# Shaping a nanobody against a bacterial Hpt domain

The surface this nanobody covered was all helix. It had a greasy patch of leucines and phenylalanines on one side, a stretch rich in basic residues and a histidine on the other, and a few polar side chains in between. The target was an Hpt domain-containing protein from Fundidesulfovibrio.

Target sequence: MDINRVPQALRPLLPEFVASGRETLARVREAVAAGEWEAARKAAHALKGSCQLFQLRELGEAARLAEEALLRGEGAREELREFEELLEAVASGK

Starting nanobody: QVQLQESGGGLVQAGDSLRLSCTTSGSSFRKYDMGWFRQAPGEEREFGASIPSNGFAQYADSVKGRFTISRDNAKNTVYLQMNSLKAEDTAVYYCAASRFWAARDLEEFDYWGQGTQVTVSS

Computed backbone of the complex, before any changes:
Amino acid sequence: MDINRVPQALRPLLPEFVASGRETLARVREAVAAGEWEAARKAAHALKGSCQLFQLRELGEAARLAEEALLRGEGAREELREFEELLEAVASGK
Amino acid sequence: QVQLQESGGGLVQAGDSLRLSCTTSGSSFRKYDMGWFRQAPGEEREFGASIPSNGFAQYADSVKGRFTISRDNAKNTVYLQMNSLKAEDTAVYYCAASRFWAARDLEEFDYWGQGTQVTVSS
């Protein structure tokens, strides 16, 4: 994960990006657990959008794959685990 | 539940400025990304601008540099300052709220106002 690709104007917002990503990831998982597939898909879509804005390519790809799996009515457990791992790498500056 | 109410629309001349306001009631305003969408007759509703609670804004290319979105969290109000208005800005303008950070796409906004008409004449 290369945080040096984040646009300079957006770098001060990385703490908010991480906090929002953690919250939205939790919403995806809660919706999946409740069988609310459209809600889960919409939340995964939002994760993808913010990752694209911040140009965090690997993180955005994990969100995209999660959204696609949820759109097809499939579980996204591995995609969400990958997203979480990459998000925590951003949080620690790696 | 969030209820949204737009105000400030009207009839203006090309080149004029207009400021829209949107007040919220119900749930905490600070948790929402606030946005403005617009819909011209016969068109689909399209993104204009949005702003997270932390103050960074996004704009559609067609309004960038002419429109400014802002918010006053103490007043639970979001504003759209529209400068250098053109006939193609004629539309119903909708205030919207999303619980997703950095929201931009129509489907990400779950709460909507009734809209306020902006008409720009030549």

Every structure and outcome here was a model prediction, and experiments might tell a different story. Residues are numbered sequentially along each chain, without an antibody numbering scheme.

In the starting design, the nanobody's CDR2 loop set F56 against the target's L10, L13 and L53, while N54 hydrogen-bonded to E16. From CDR3, F100 and W101 rested on the helices, R99 lay beside the target's R27, and D105, E107, E108 and D110 faced the target's R41, K42 and H45.

Each candidate was built on and compared with the incumbent, the best design up to that point. All substitutions were in the nanobody.

## 1. F56I + D105S

With F56I + D105S, the modelled interaction became far weaker. The complex could no longer be placed reliably, so the new contacts were unknown.

In CDR2, F56 had spread its ring over three target leucines, and in CDR3, D105 had hydrogen-bonded to the target's H45. Isoleucine is hydrophobic but smaller than phenylalanine, and serine is shorter than aspartate and uncharged. Either change could have been responsible.

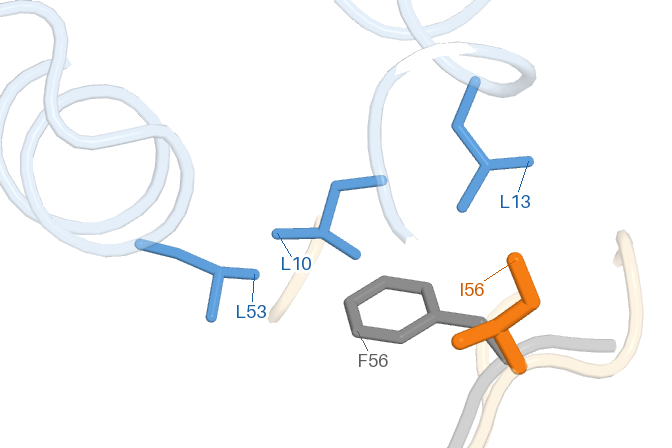
F56I, laid onto the earlier design's pose, is shown near L10, L13 and L53, with the old side chain gray, the new one orange and the target's residues blue. The close-ups each come from a single predicted structure, whose polar contacts are dashed; a bond that most other predictions lack is treated as absent in the text.

## 2. N54S + A102L

The pair N54S + A102L strengthened the modelled interaction and became the incumbent.

In CDR2, serine kept the hydrogen bond to the target's E16 while giving up asparagine's broader contact with it. In CDR3, A102 had only grazed the target's S50 and L53, and leucine similarly grazed L53 and F54. The nanobody's W101 also gained a hydrogen bond to E16. That bond may have helped, but neither substitution could be credited separately.

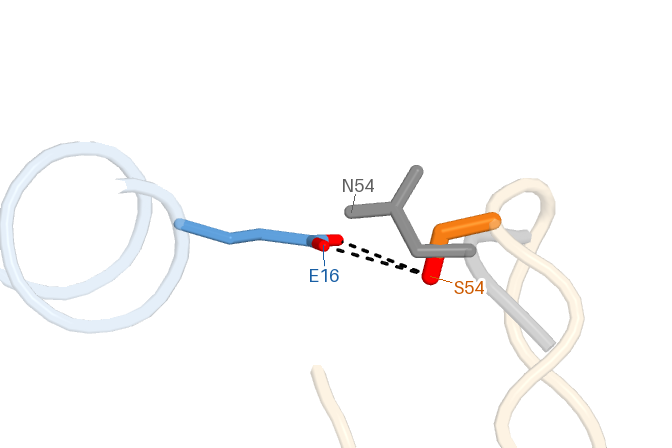
N54S is shown beside the target's E16.

## 3. S54D + R99F

Predicted binding fell sharply with S54D + R99F, and no dependable binding arrangement emerged.

Aspartate put a negative charge where S54 had hydrogen-bonded to the target's acidic E16, a plausible source of repulsion. In CDR3, R99 had made a backbone hydrogen bond to the target's R27 while bringing two positive charges close together. Phenylalanine removed that charge but added a bulky ring, and its effect could not be separated from the aspartate's.

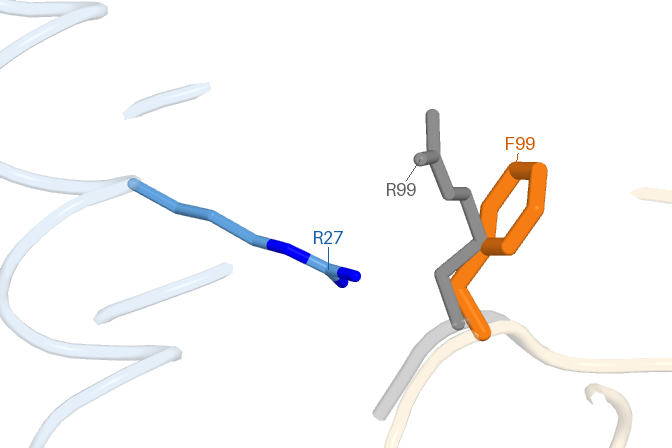
R99F is shown next to the target's R27.

## 4. W101M

W101M alone left the modelled interaction much weaker, with the nanobody's position uncertain.

This CDR3 tryptophan had nestled against the target's E16, F17, S20 and F54 and hydrogen-bonded to E16. Methionine is hydrophobic too, but it has neither a broad, rigid ring nor a side-chain NH. The site probably needed more than greasiness.

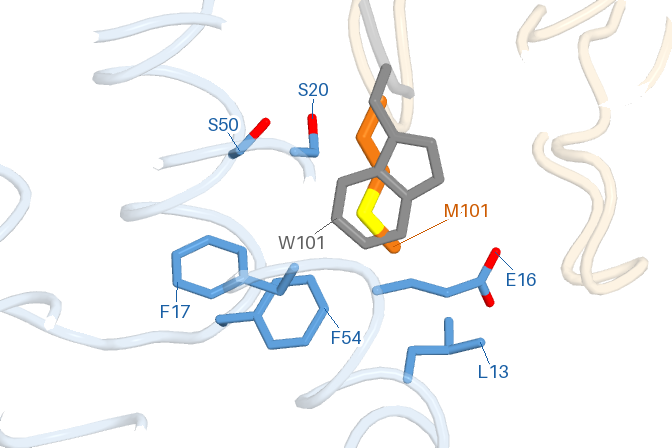
W101M is shown among the target's L13, E16, F17, S20, S50 and F54.

## 5. D105N

A large drop in predicted binding followed D105N, and the model could not settle on a complex.

Asparagine is nearly the same size as aspartate and can still form hydrogen bonds, but it is neutral. The result suggested that the link from D105 to the target's H45 depended on the carboxylate, a strong hydrogen-bond acceptor well suited to histidine.

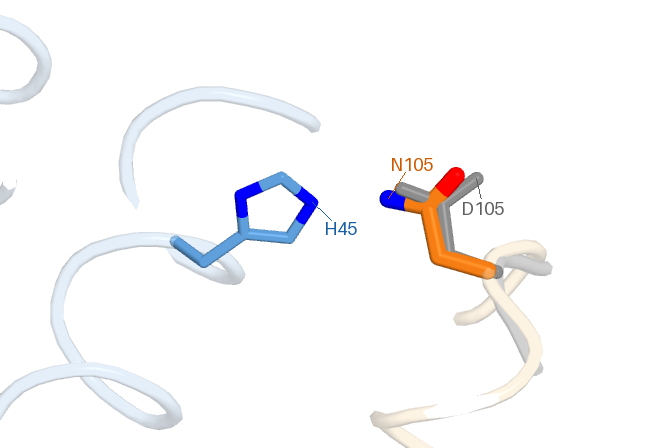
D105N is shown beside the target's H45.

## 6. Q58W + L102M

After Q58W + L102M, the modelled interaction was essentially unchanged, and the incumbent stayed.

Q58 in CDR2 and L102 in CDR3 had both been at the fringe of the target's L53. Tryptophan and methionine each made fuller contact with it, and the nanobody's W101 now reached the target's L13. The added contacts did not explain the flat result, a reminder that touching more surface need not improve a design.

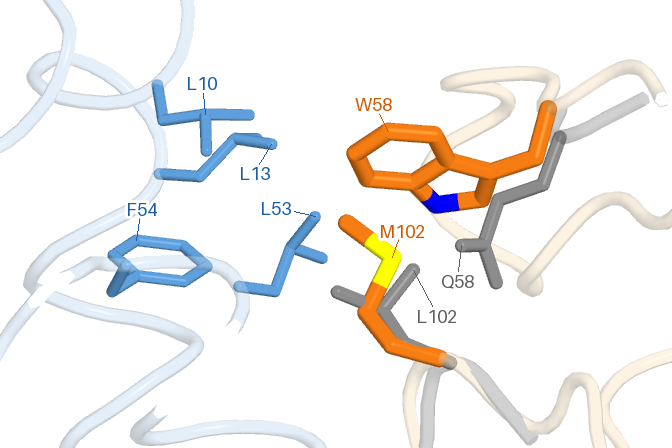
Q58W and L102M are shown near the target's L10, L13, L53 and F54.

## 7. D105F + D110H

Combining D105F + D110H greatly weakened the modelled interaction and left no trustworthy picture of the complex.

Two CDR3 carboxylates disappeared together. Phenylalanine could not reproduce D105's hydrogen bond to the target's H45, and histidine could not supply the negative charge for D110's salt bridge to K42. Since changing D105 had already been costly by itself, this candidate said little about D110.

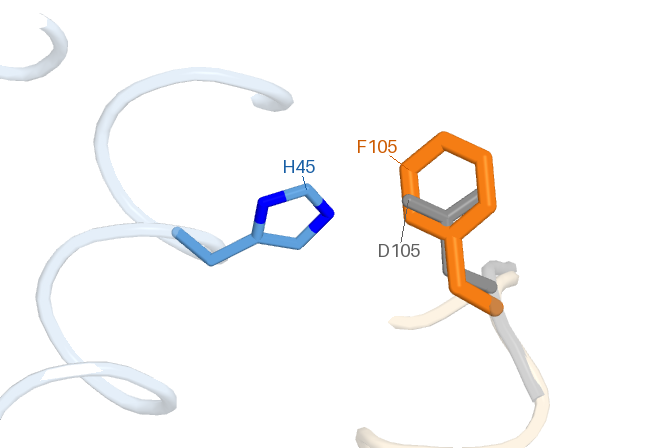
D105F is shown next to the target's H45.

## 8. W101T

The modelled interaction was far weaker with W101T, and the nanobody's placement was unreliable.

Threonine offers a hydroxyl, but it is much too short to cover the target surface that tryptophan had spanned across E16, F17, S20 and F54. Together with the methionine result, this pointed to a need for the large ring, perhaps along with its hydrogen bond.

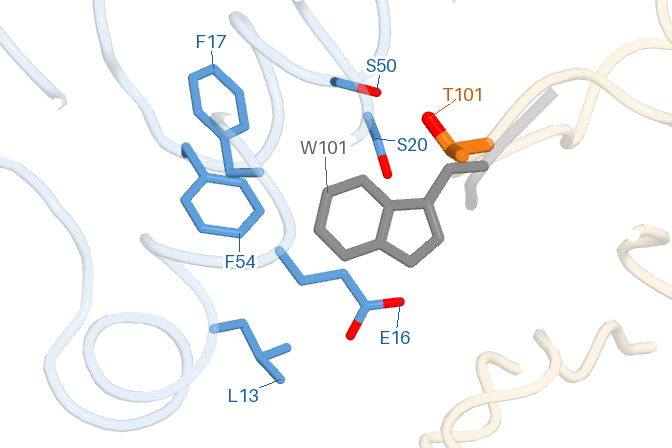
W101T, laid onto the earlier design's pose, is shown among the target's L13, E16, F17, S20, S50 and F54.

## 9. R99P

R99P made the modelled interaction stronger and was carried forward.

Proline only brushed the target's R27. The backbone hydrogen bond was gone, but so was the close approach of two positively charged arginines. Relief of that repulsion may have outweighed the lost bond, and proline may also have steadied CDR3 just ahead of F100 and W101.

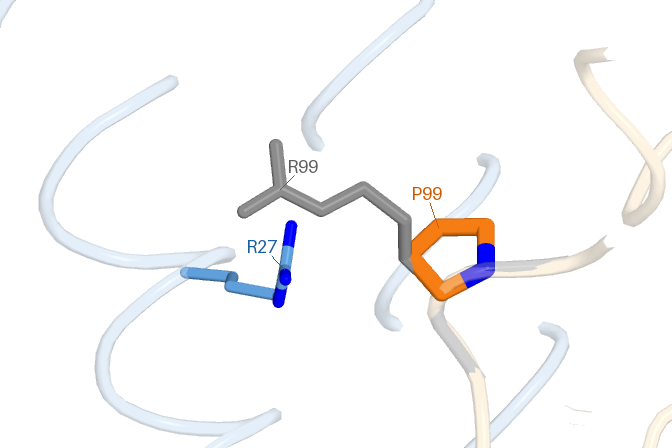
R99P is shown beside the target's R27.

## 10. E108Y

Introducing E108Y weakened the modelled interaction considerably.

In the incumbent, this CDR3 glutamate made only glancing contact with the target's H45 and A46. Tyrosine lay against both and hydrogen-bonded to H45, but the nanobody's D105 lost its own bond to that histidine. The nanobody's E107 also moved away from the like-charged E38 of the target, evidently without making up the loss. The large ring seemed to have displaced a more valuable interaction than it created.

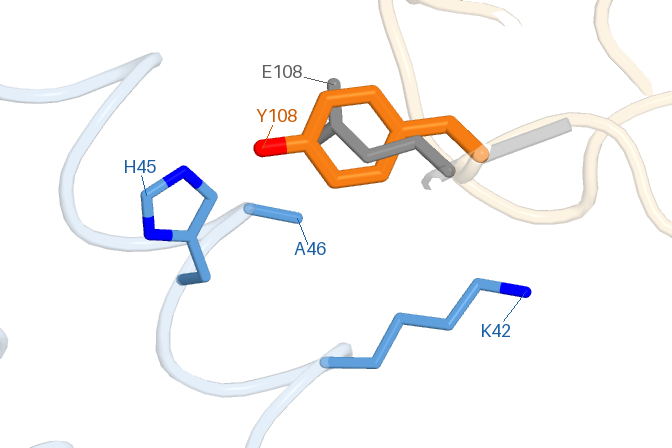
E108Y is shown near the target's K42, H45 and A46.

## 11. D105T

With D105T, predicted binding was again much weaker.

Threonine scarcely reached the target's H45, and the hydrogen bond was lost. Along with the asparagine result, this supported the idea that a neutral polar group could not stand in for the carboxylate.

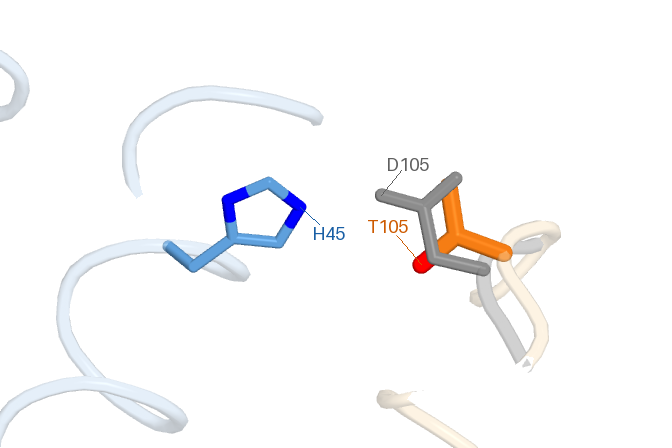
D105T is shown beside the target's H45.

## 12. P99Q + D110Y

The modelled interaction weakened markedly under P99Q + D110Y.

Glutamine restored the backbone hydrogen bond to the target's R27 and made closer contact with it than proline had. Tyrosine leaned on the target's K42 but could not replace D110's salt bridge, and the nanobody's E107 lost its backbone hydrogen bond to that lysine. Losing both links to K42 was a plausible cause, though removing the proline may also have contributed.

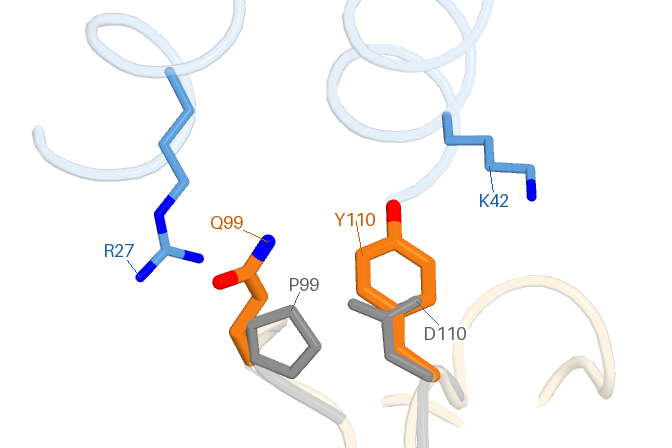
P99Q and D110Y are shown with the target's R27 and K42.

## 13. F56Y + F100I

F56Y + F100I produced a far weaker modelled interaction, with no well-defined complex to inspect.

Tyrosine added a polar hydroxyl to the ring that had rested on the target's L10 and L13. Isoleucine removed the CDR3 ring that had bridged the target's T24, K42, A43 and A46, where small alanines leave room for a broad side chain. Either substitution might have spoiled the fit.

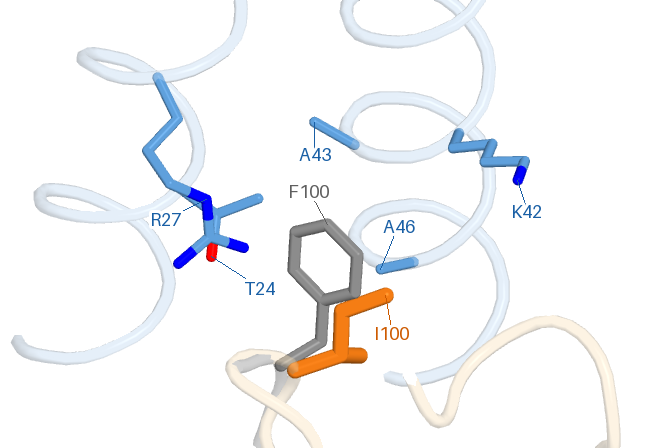
F100I is shown among the target's T24, R27, K42, A43 and A46.

## 14. L102F

On its own, L102F weakened the modelled interaction, though less severely than the other setbacks.

Leucine had lightly touched the target's L53 and F54, whereas phenylalanine pressed against L13 and L53. The contacts gave no clear reason for the decline. A rigid ring may have fitted less comfortably than leucine or methionine on a patch shared with the nanobody's F56.

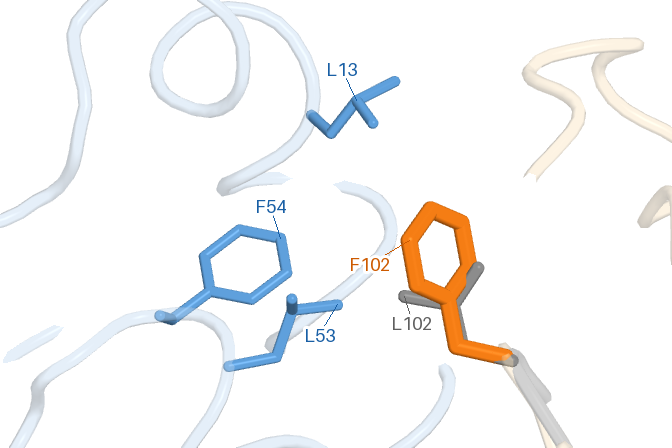
L102F is shown near the target's L13, L53 and F54.

## 15. E108L

The modelled interaction grew stronger with E108L, which became the incumbent.

Leucine sat snugly against the target's H45 and A46, which glutamate had only skimmed, and the nanobody's L102 settled onto the target's L53. Unlike tyrosine, leucine left the bond between D105 and H45 intact. A medium-sized hydrophobic side chain apparently filled the space without disturbing its neighbours.

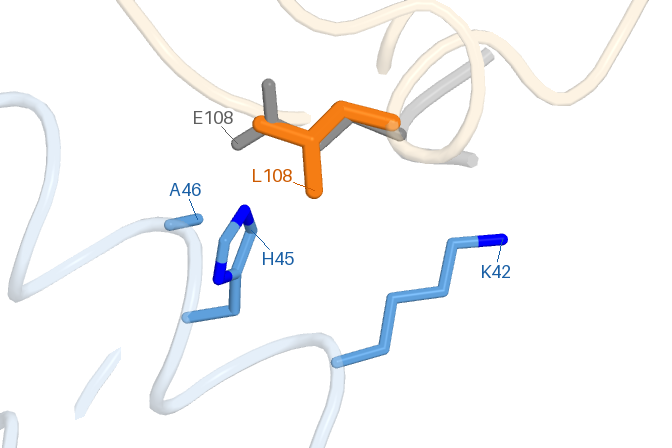
E108L is shown near the target's K42, H45 and A46.

## 16. F56A + L108F

Predicted binding dropped steeply with F56A + L108F, and the position of the nanobody became uncertain.

Alanine removed the ring covering the target's L10 and L13. Phenylalanine put a ring where leucine had fitted against the target's H45 and A46, and where tyrosine had fared poorly. Both were plausible causes, and this candidate could not distinguish them.

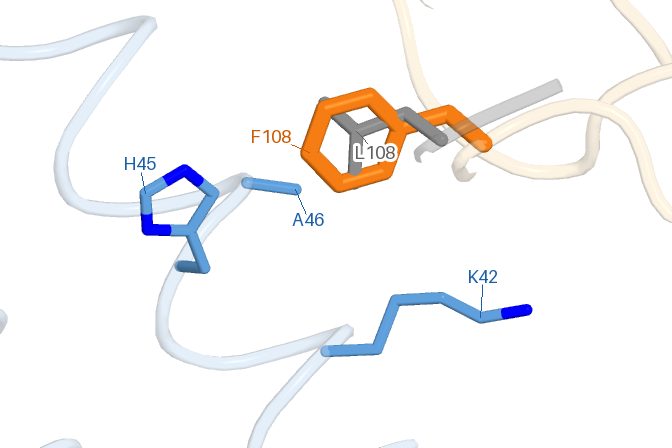
L108F is shown near the target's K42, H45 and A46.

## The resulting design

The best design overall was candidate 15, carrying N54S + R99P + A102L + E108L. Its modelled interaction was far stronger than that of the starting nanobody, and its interface was predicted with confidence.

Final nanobody: QVQLQESGGGLVQAGDSLRLSCTTSGSSFRKYDMGWFRQAPGEEREFGASIPSSGFAQYADSVKGRFTISRDNAKNTVYLQMNSLKAEDTAVYYCAASPFWLARDLELFDYWGQGTQVTVSS

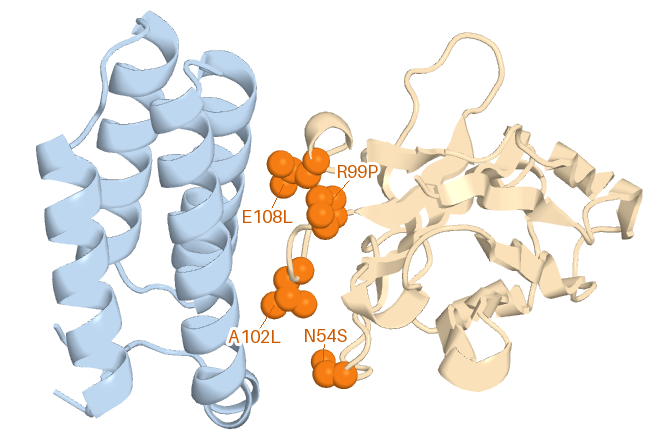
The whole final complex is shown with the target pale blue, the nanobody pale orange and the side chains that differ from the start as orange spheres.

## What this target wants from a binder

The predictions favored tryptophan at nanobody position 101, covering the target's L13, E16, F17, S20 and F54, and aspartate at 105, hydrogen-bonded to H45. These had the clearest support, since every single substitution at either position greatly weakened predicted binding.

Around them, F56 covered the target's L10 and L13, F100 bridged T24, K42, A43 and A46, and E107 and D110 formed salt bridges with R41 and K42. The case for keeping these was less direct, because F56, F100 and D110 were changed only in pairs and E107 was never varied.

The predictions also favored proline at 99, beside the target's R27, and leucine at 108, against H45 and A46. Serine at 54, bonded to E16, and leucine at 102, against L53, were favored as a pair. The things to avoid were aromatic rings at 102 and 108, extra contacts that cost the bond between D105 and H45, and probably like charges facing the target's R27 or E16.